# Side-chain changes in a minibinder directed at an archaeal acyl-CoA thioesterase

Target, an acyl-CoA thioesterase from Euryarchaeota (possibly a single domain): MFGMAHGGAIFSLLDGAFEMAANSHGTVAVALSMNITYIKPPSIGDVLYAEAGEVSKSGRIGTYAINVKTEGDNLIAICQALAYRKRDKLPFLD

Starting binder, 66 residues: QNLEEFQRKLREAIQEALRIILKEQEEDDDDDPKRKFRVTIQLTENGIKRIMIYFDNKLIISANLQ

Folding the sequences together gives this model.
């Protein structure tokens, strides 16, 4: 039974999309804040997707909007997040 | 058990996706406000079956957890 793991899995999915967006500039990005609202739980058999987009970038600060939906376009969770971009390059490049 | 394995596999997939994206984007894509990153999973009775990662609606990583 996929009980308590739903919240953790949804967070991991959402955080993964956010981390991709924040680190997509090639330098290390660290999360400053994440504001997550869980709307409703998914059902067994659902295909979930998290989509992250950069809303704005000012200096080293990026602002991101993330949502988690089912293929049926049912909203599961939303998140607004801030990341700080460091000068260091991502360690797994090269 | 299953959550920890999912989290590990997802972290690996995200790193690989970033390698692919950054190798293909050497130019000034930093200023494109429409860059979209999508991570998809399928829930089953036995947990999470698959991770798929898209950039600009193009599939770049697929990882099977089952």
């Amino acid at each position: 039974m996929f009980g308590m793991a739903h919240g953790g899995a949804i967070f991991s999915l959402l955080d993964g999309a956010f981390e991709m967006a924040a680190n997509s500039h090639g330098t290390v990005a660290v999360a400053l804040s994440m504001n997550i609202t869980y709307i409703k739980p998914p059902s067994i058999g659902d295909v979930l997707y998290a989509e992250a987009g950069e809303v704005s970038k000012s200096g080293r600060i990026g602002t991101y909007a993330i949502n988690v939906k089912t293929e049926g376009d049912n909203l599961i969770a939303i998140c607004q997040a801030l990341a700080y971009r460091k000068r260091d390059k991502l360690p797994f490049l090269d | 058990q299953n959550l920890e394995e999912f989290q590990r596999k997802l972290r690996e997939a995200i790193q690989e996706a970033l390698r692919i994206i950054l190798k293909e984007q050497e130019e000034d894509d930093d200023d494109d406000p429409k860059r979209k990153f999508r991570v998809t999973i399928q829930l089953t009775e036995n947990g999470i079956k698959r991770i798929m990662i898209y950039f600009d609606n193009k599939l770049i990583i697929s990882a099977n957890l089952q």

The target site comprised a helix (Gly8 to Ser24), a strand (Gly45 to Gly53) and nearby loops, including Phe92 and Leu93. The binder's first helix lay against the target helix and reached Phe92, while its first strand paired with the target strand through backbone hydrogen bonds.

All structures and binding outcomes were computed, not measured. Each variant was made from and compared with the reference, the best design up to that point. Changes always refer to the binder.

## 1. I14L+L18A

In the I14L+L18A variant, predicted recognition of the target was far poorer. In the binder helix, Leu14 still touched target Gly16 and Met20, but Ala18 lost target Met20, Asn23 and Ser24, keeping only Phe92. The lost packing may have outweighed a new salt bridge from binder Arg11 to target Glu19.

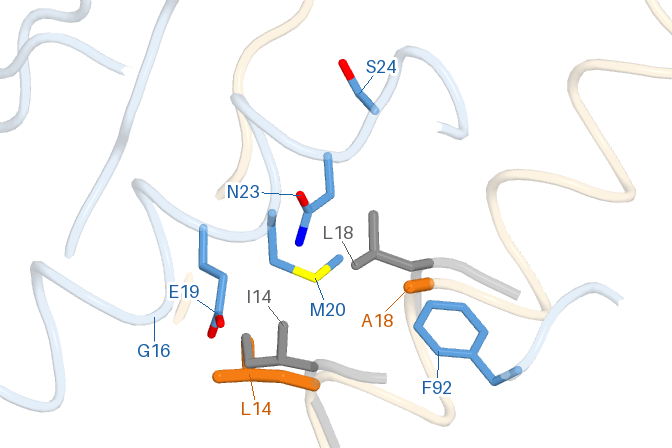
I14L+L18A near target Gly16, Met20 and Phe92, with old side chains gray, new ones orange and target residues blue. Throughout, dashed lines are the polar contacts of just the one model drawn; only those that persist from model to model count as bonds in the text.

## 2. R38Q+V39I

With R38Q+V39I, modelled binding went up. In the binder strand, Gln38 gave up arginine's packing against target Tyr49 and made only glancing contacts. Ile39 retained target Leu13 and Ala17 and added Gly16 and Met20, suggesting that its extra carbon filled space beside the target helix, although neither change was tested alone. This variant became the reference.

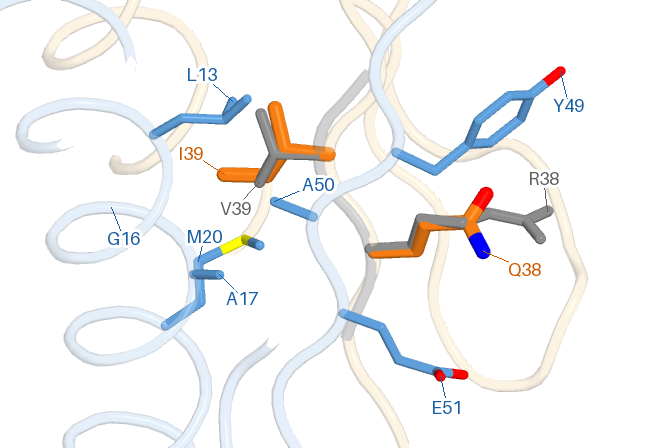
R38Q+V39I with target Leu13, Gly16, Met20 and Tyr49.

## 3. I14P+L18M

The I14P+L18M variant was predicted to be a much weaker binder than the reference. Pro14 lost target Gly16, and Met18 lost target Asn23. Proline lacks the amide hydrogen needed within a helix, and the resulting distortion could explain why binder Leu3 and Gln7 also lost their contacts.

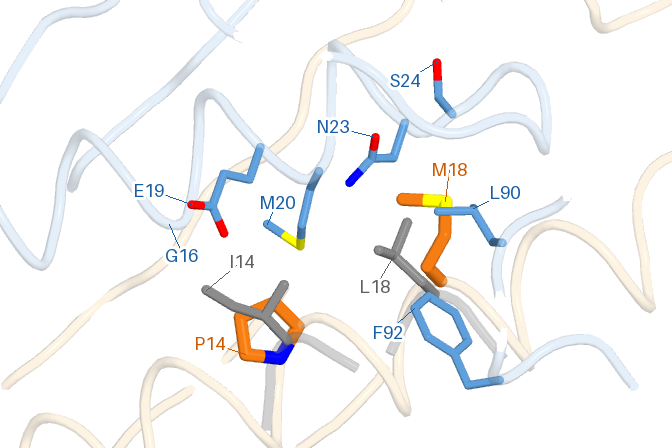
I14P+L18M beside target Gly16, Met20 and Asn23.

## 4. R19Q+I41T

The computed effect of R19Q+I41T on binding was a reduction. Helix residue Gln19 kept the hydrogen bond to the backbone of target Phe92 but no longer reached Leu93. Strand residue Thr41 touched target Leu13 and Leu48 as isoleucine had, though a hydroxyl between two leucines was probably a poorer match.

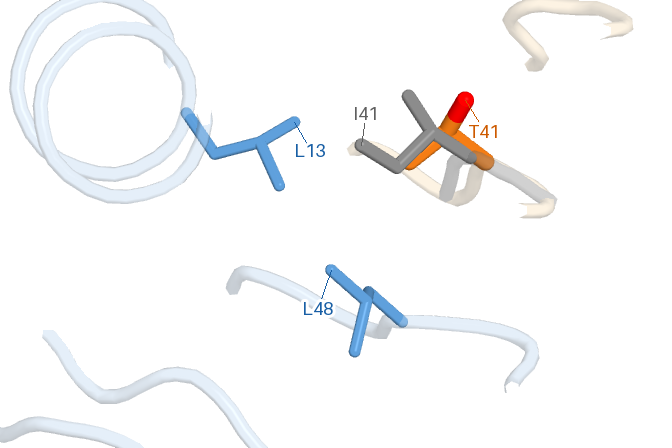
I41T with target Leu13 and Leu48.

## 5. I14Y+Q15T

In the I14Y+Q15T variant, modelled recognition was poorer. Tyr14 kept isoleucine's contacts and added a hydrogen bond to target Glu19, while Thr15 still met target Phe92. Binder Arg19 lost target Leu93. The ring may have been too bulky for the space over target Gly16, or threonine may have suited the helix less well.

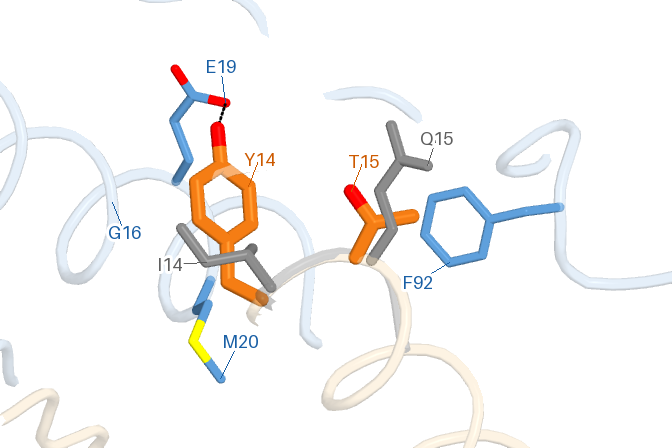
I14Y+Q15T with target Gly16, Glu19, Met20 and Phe92.

## 6. I14K+E45D

With I14K+E45D, predicted binding fell sharply. Lys14 formed a salt bridge with target Glu19 but brought a charge close to the nonpolar surface at Gly16 and Met20, a possible cost. In a binder loop, the shorter Asp45 only grazed target Ile44, against which glutamate had rested.

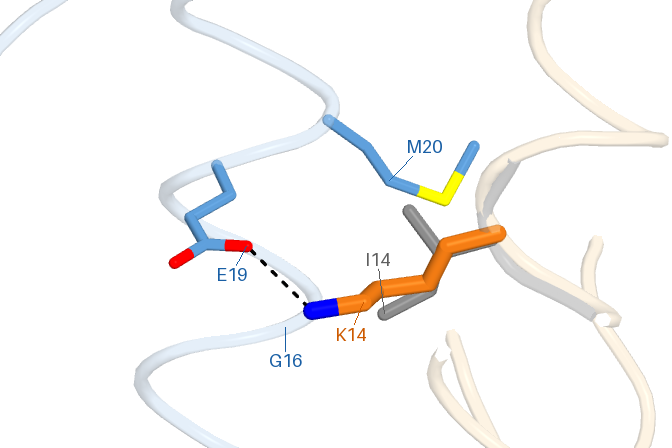
I14K beside target Gly16, Glu19 and Met20.

## 7. P33K+T40V

The P33K+T40V variant was a stronger binder in the predictions. Loop position 33 had no consistent target contact with either residue. Strand residue Val40 lay against target Tyr49, as threonine had, and binder Phe6 gained target Leu13. Exchanging a hydroxyl for a methyl plausibly suited the aromatic ring, but a contribution from the loop could not be excluded. Both changes entered the reference.

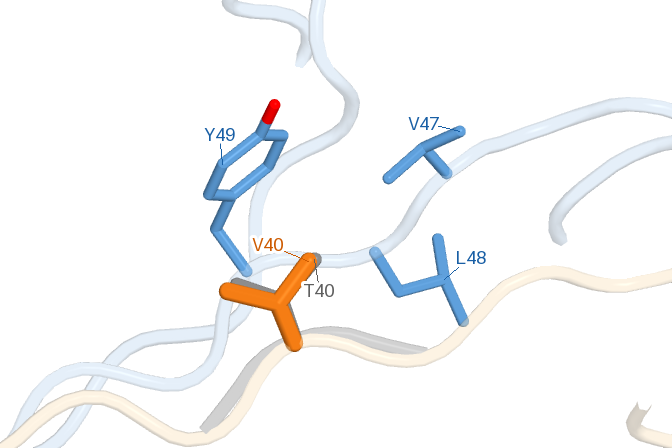
T40V with target Val47, Leu48 and Tyr49.

## 8. L18K+L22V

The predicted effect of L18K+L22V was roughly neutral. Lys18 lost target Ser24 but kept Met20, Asn23 and Phe92 and formed a salt bridge with Glu19. One helical turn along, Val22 added target Phe92 to leucine's contacts. Binder Gln15 left target Phe92 for Glu19, and binder Arg19 lost its hydrogen bond. Gains and losses apparently balanced, and the reference was retained.

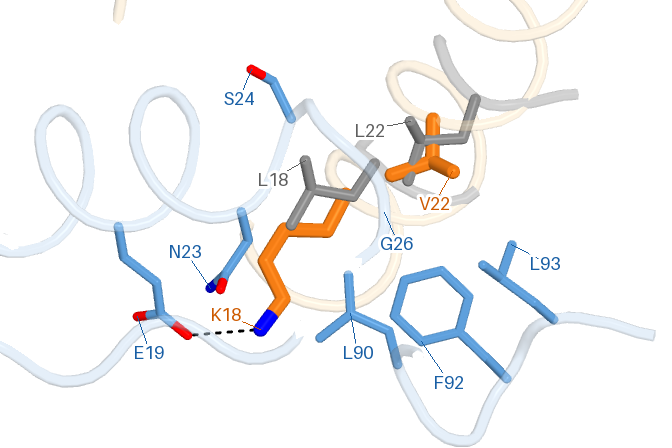
L18K+L22V with target Glu19, Asn23, Ser24 and Phe92.

## 9. Q7S+L10S

In the Q7S+L10S variant, computed recognition was much poorer. Gln7 had hydrogen-bonded to target Ser12 and Leu10 had packed against it, but the short serines preserved neither interaction. Binder Leu3 and Phe6 also lost target Ala9, suggesting that this end of the binder helix had loosened.

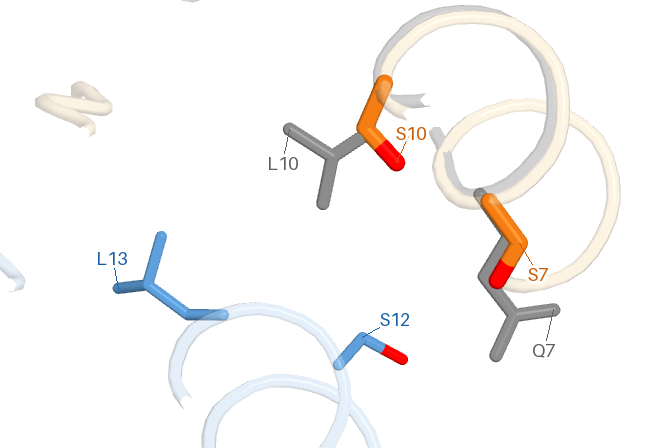
Q7S+L10S opposite target Ser12 and Leu13.

## 10. I14M+L43V

With I14M+L43V, expected binding went down. Met14 added target Glu19 to isoleucine's contacts, while binder Leu18 lost target Ser24. At the end of the binder strand, Val43 kept the backbone pairing and target Leu48 but fell short of Pro42. Either that shorter reach or methionine's flexibility could have been responsible.

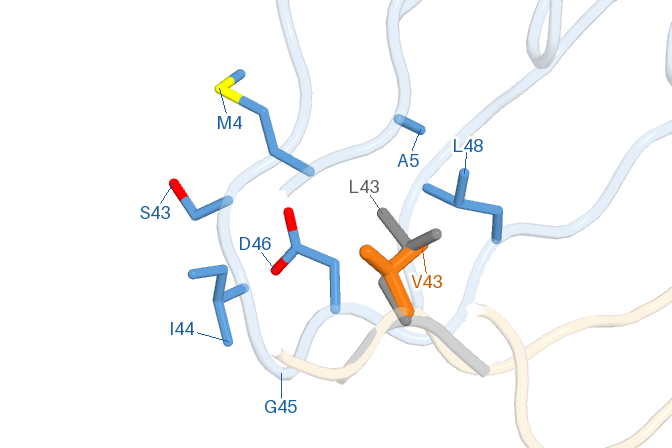
L43V near target Gly45, Asp46 and Leu48.

## 11. I14V+D29S

The I14V+D29S variant was modelled as about equivalent to the reference, which stayed in place. Val14 retained target Gly16 and Met20 and also touched Glu19. Loop position 29 had no stable target contact before or after. Valine shares isoleucine's β-branched, nonpolar shape, which may explain why it was tolerated.

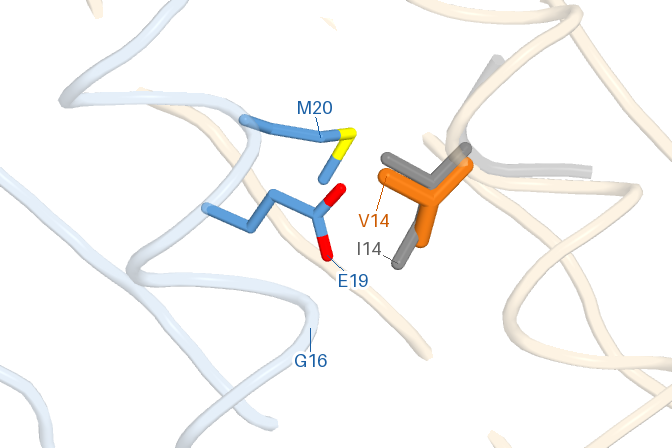
I14V beside target Gly16, Glu19 and Met20.

## 12. K34R+K36I

The computed effect of K34R+K36I was close to neutral, and neither loop change was kept. Position 34 remained without lasting target contact. Ile36 rested against target Glu51 as lysine had, suggesting that a positive charge was dispensable here.

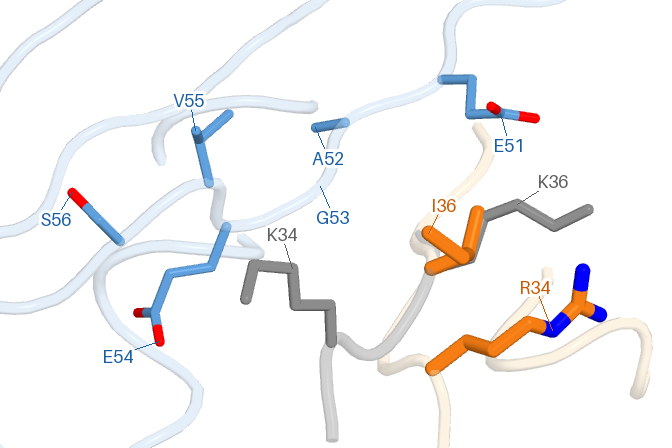
K34R+K36I near target Glu51, Ala52 and Gly53.

## 13. L22I+Q25I

In the L22I+Q25I variant, predicted recognition was better. Ile22 kept leucine's contacts with target Ser24, Gly26 and Leu93. Gln25 had made no regular contact, whereas Ile25 packed against target Ser24, which also gained binder Ile21 while losing binder Leu18. Extending the nonpolar face of the binder helix probably helped, although the two changes were not separated. The variant became the reference.

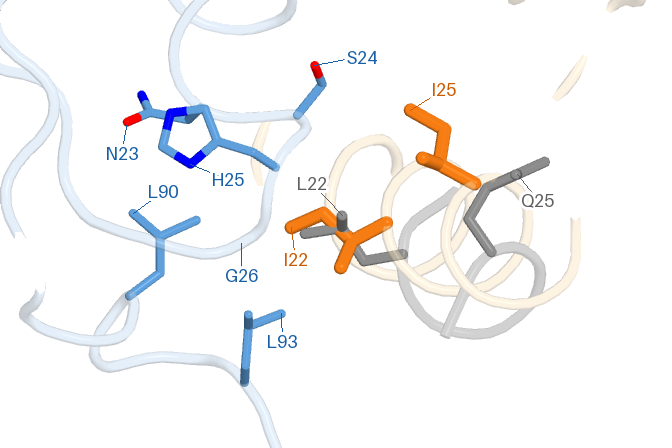
L22I+Q25I with target Ser24, Gly26 and Leu93.

## 14. Q38T+I48V

With Q38T+I48V, modelled binding stayed about the same, so the reference stood. Gln38 by now formed a hydrogen bond with target Glu51, which Thr38 exchanged for packing against target Tyr49, apparently an even trade. Binder loop position 48 had no persistent target contact with either residue.

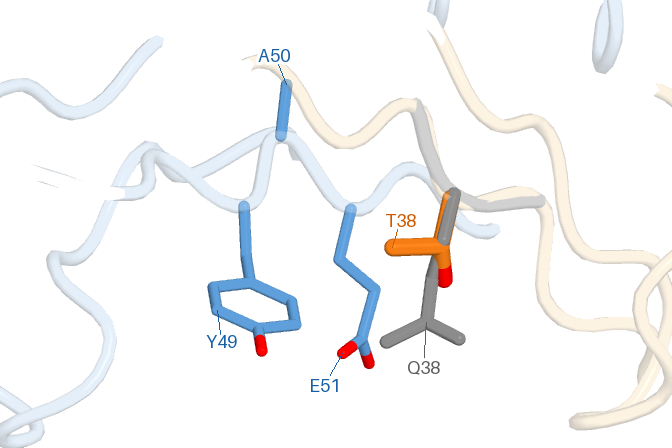
Q38T beside target Tyr49, Ala50 and Glu51.

## 15. F37L+I39Y

The F37L+I39Y variant was predicted to bind far more weakly. Leu37 kept only target Ser24, losing Met20 and Ala21. Tyr39 left target Leu13, Gly16 and Ala17, lying instead against Met20 and Ala21 and hydrogen-bonding to the Met20 backbone. Backbone bonds to target Gly45, Ala50 and Ala52 disappeared. Tyrosine may have been too large for isoleucine's space and displaced the strand, with loss of the Phe37 ring possibly contributing.

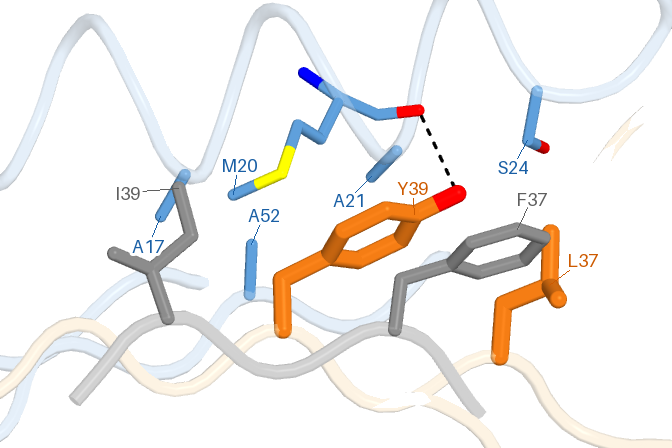
F37L+I39Y near target Ala17, Met20 and Ala52, with the reference binder superposed on the new pose.

## 16. Q15R+E45K

The expected effect of Q15R+E45K on binding was essentially neutral, and neither change was adopted. Arg15 lay against target Phe92 and Lys45 against target Ile44, like the residues they replaced. Tolerance of the charge reversal suggested that position 45 made contact mainly through its aliphatic carbons.

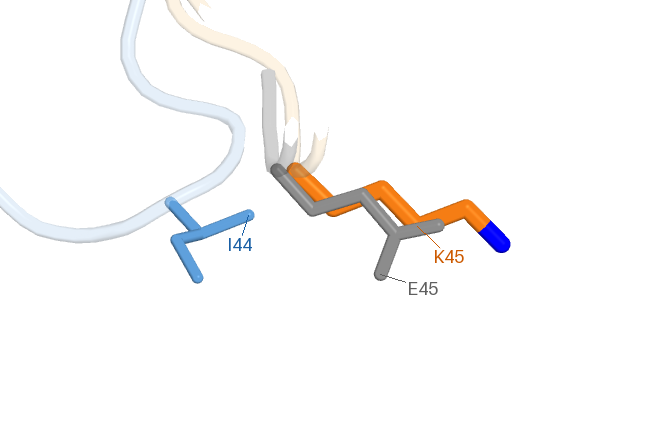
E45K beside target Ile44.

## 17. N2T+Q15R

In the N2T+Q15R variant, predicted recognition was intact but no better, leaving the reference unchanged. Position 2, just ahead of the binder helix, made no sustained target contact in either form. Arg15 again took glutamine's place against target Phe92, consistent with either long polar side chain serving there.

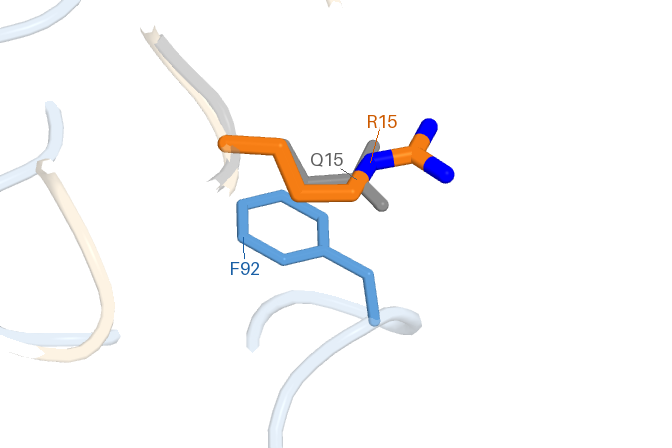
Q15R beside target Phe92.

## Final design and preferences of the target

The best design was variant 13, which carried L22I+Q25I+P33K+R38Q+V39I+T40V. It was predicted to bind far better than the starting binder, with a confidently modelled interface.

Final binder: QNLEEFQRKLREAIQEALRIIIKEIEEDDDDDKKRKFQIVIQLTENGIKRIMIYFDNKLIISANLQ

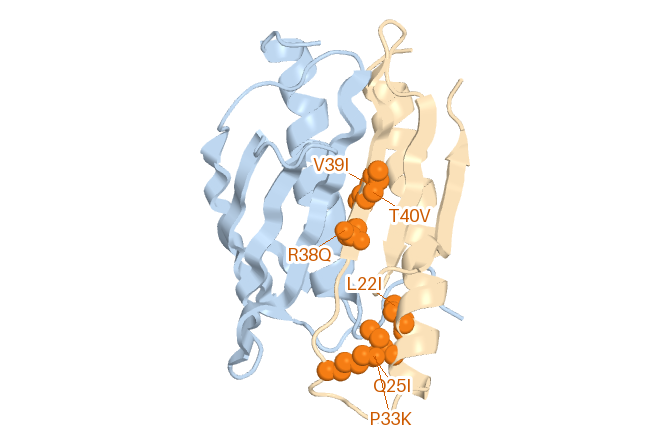
The final complex, with the target pale blue, the binder pale orange and side chains that differ from the start as orange spheres.

Because changes came in pairs, preferences at single positions remained inferences. On the binder strand, the predictions favored intact backbone pairing with the target and nonpolar side chains: Phe37 over target Met20 and Ala21, Ile39 against the target helix, Val40 on target Tyr49, Ile41 between target Leu13 and Leu48, and Leu43 reaching target Pro42.

On the binder helix, they favored Gln7 and Leu10 at target Ser12, isoleucine or valine at position 14 over target Gly16 and Met20, and isoleucines at 22 and 25 around target Ser24. Position 18 appeared to need enough length to span target Met20, Asn23 and Phe92, which leucine and lysine both supplied. Binder positions 15, 36, 38 and 45 allowed some variation.

The predictions argued against proline within the binder helix, tyrosine at 14 or 39, threonine at 41, and short side chains at 7, 10 and 18. Salt bridges and hydrogen bonds to target Glu19 never accompanied a predicted improvement, whereas every computed gain included a larger or less polar aliphatic side chain at the interface.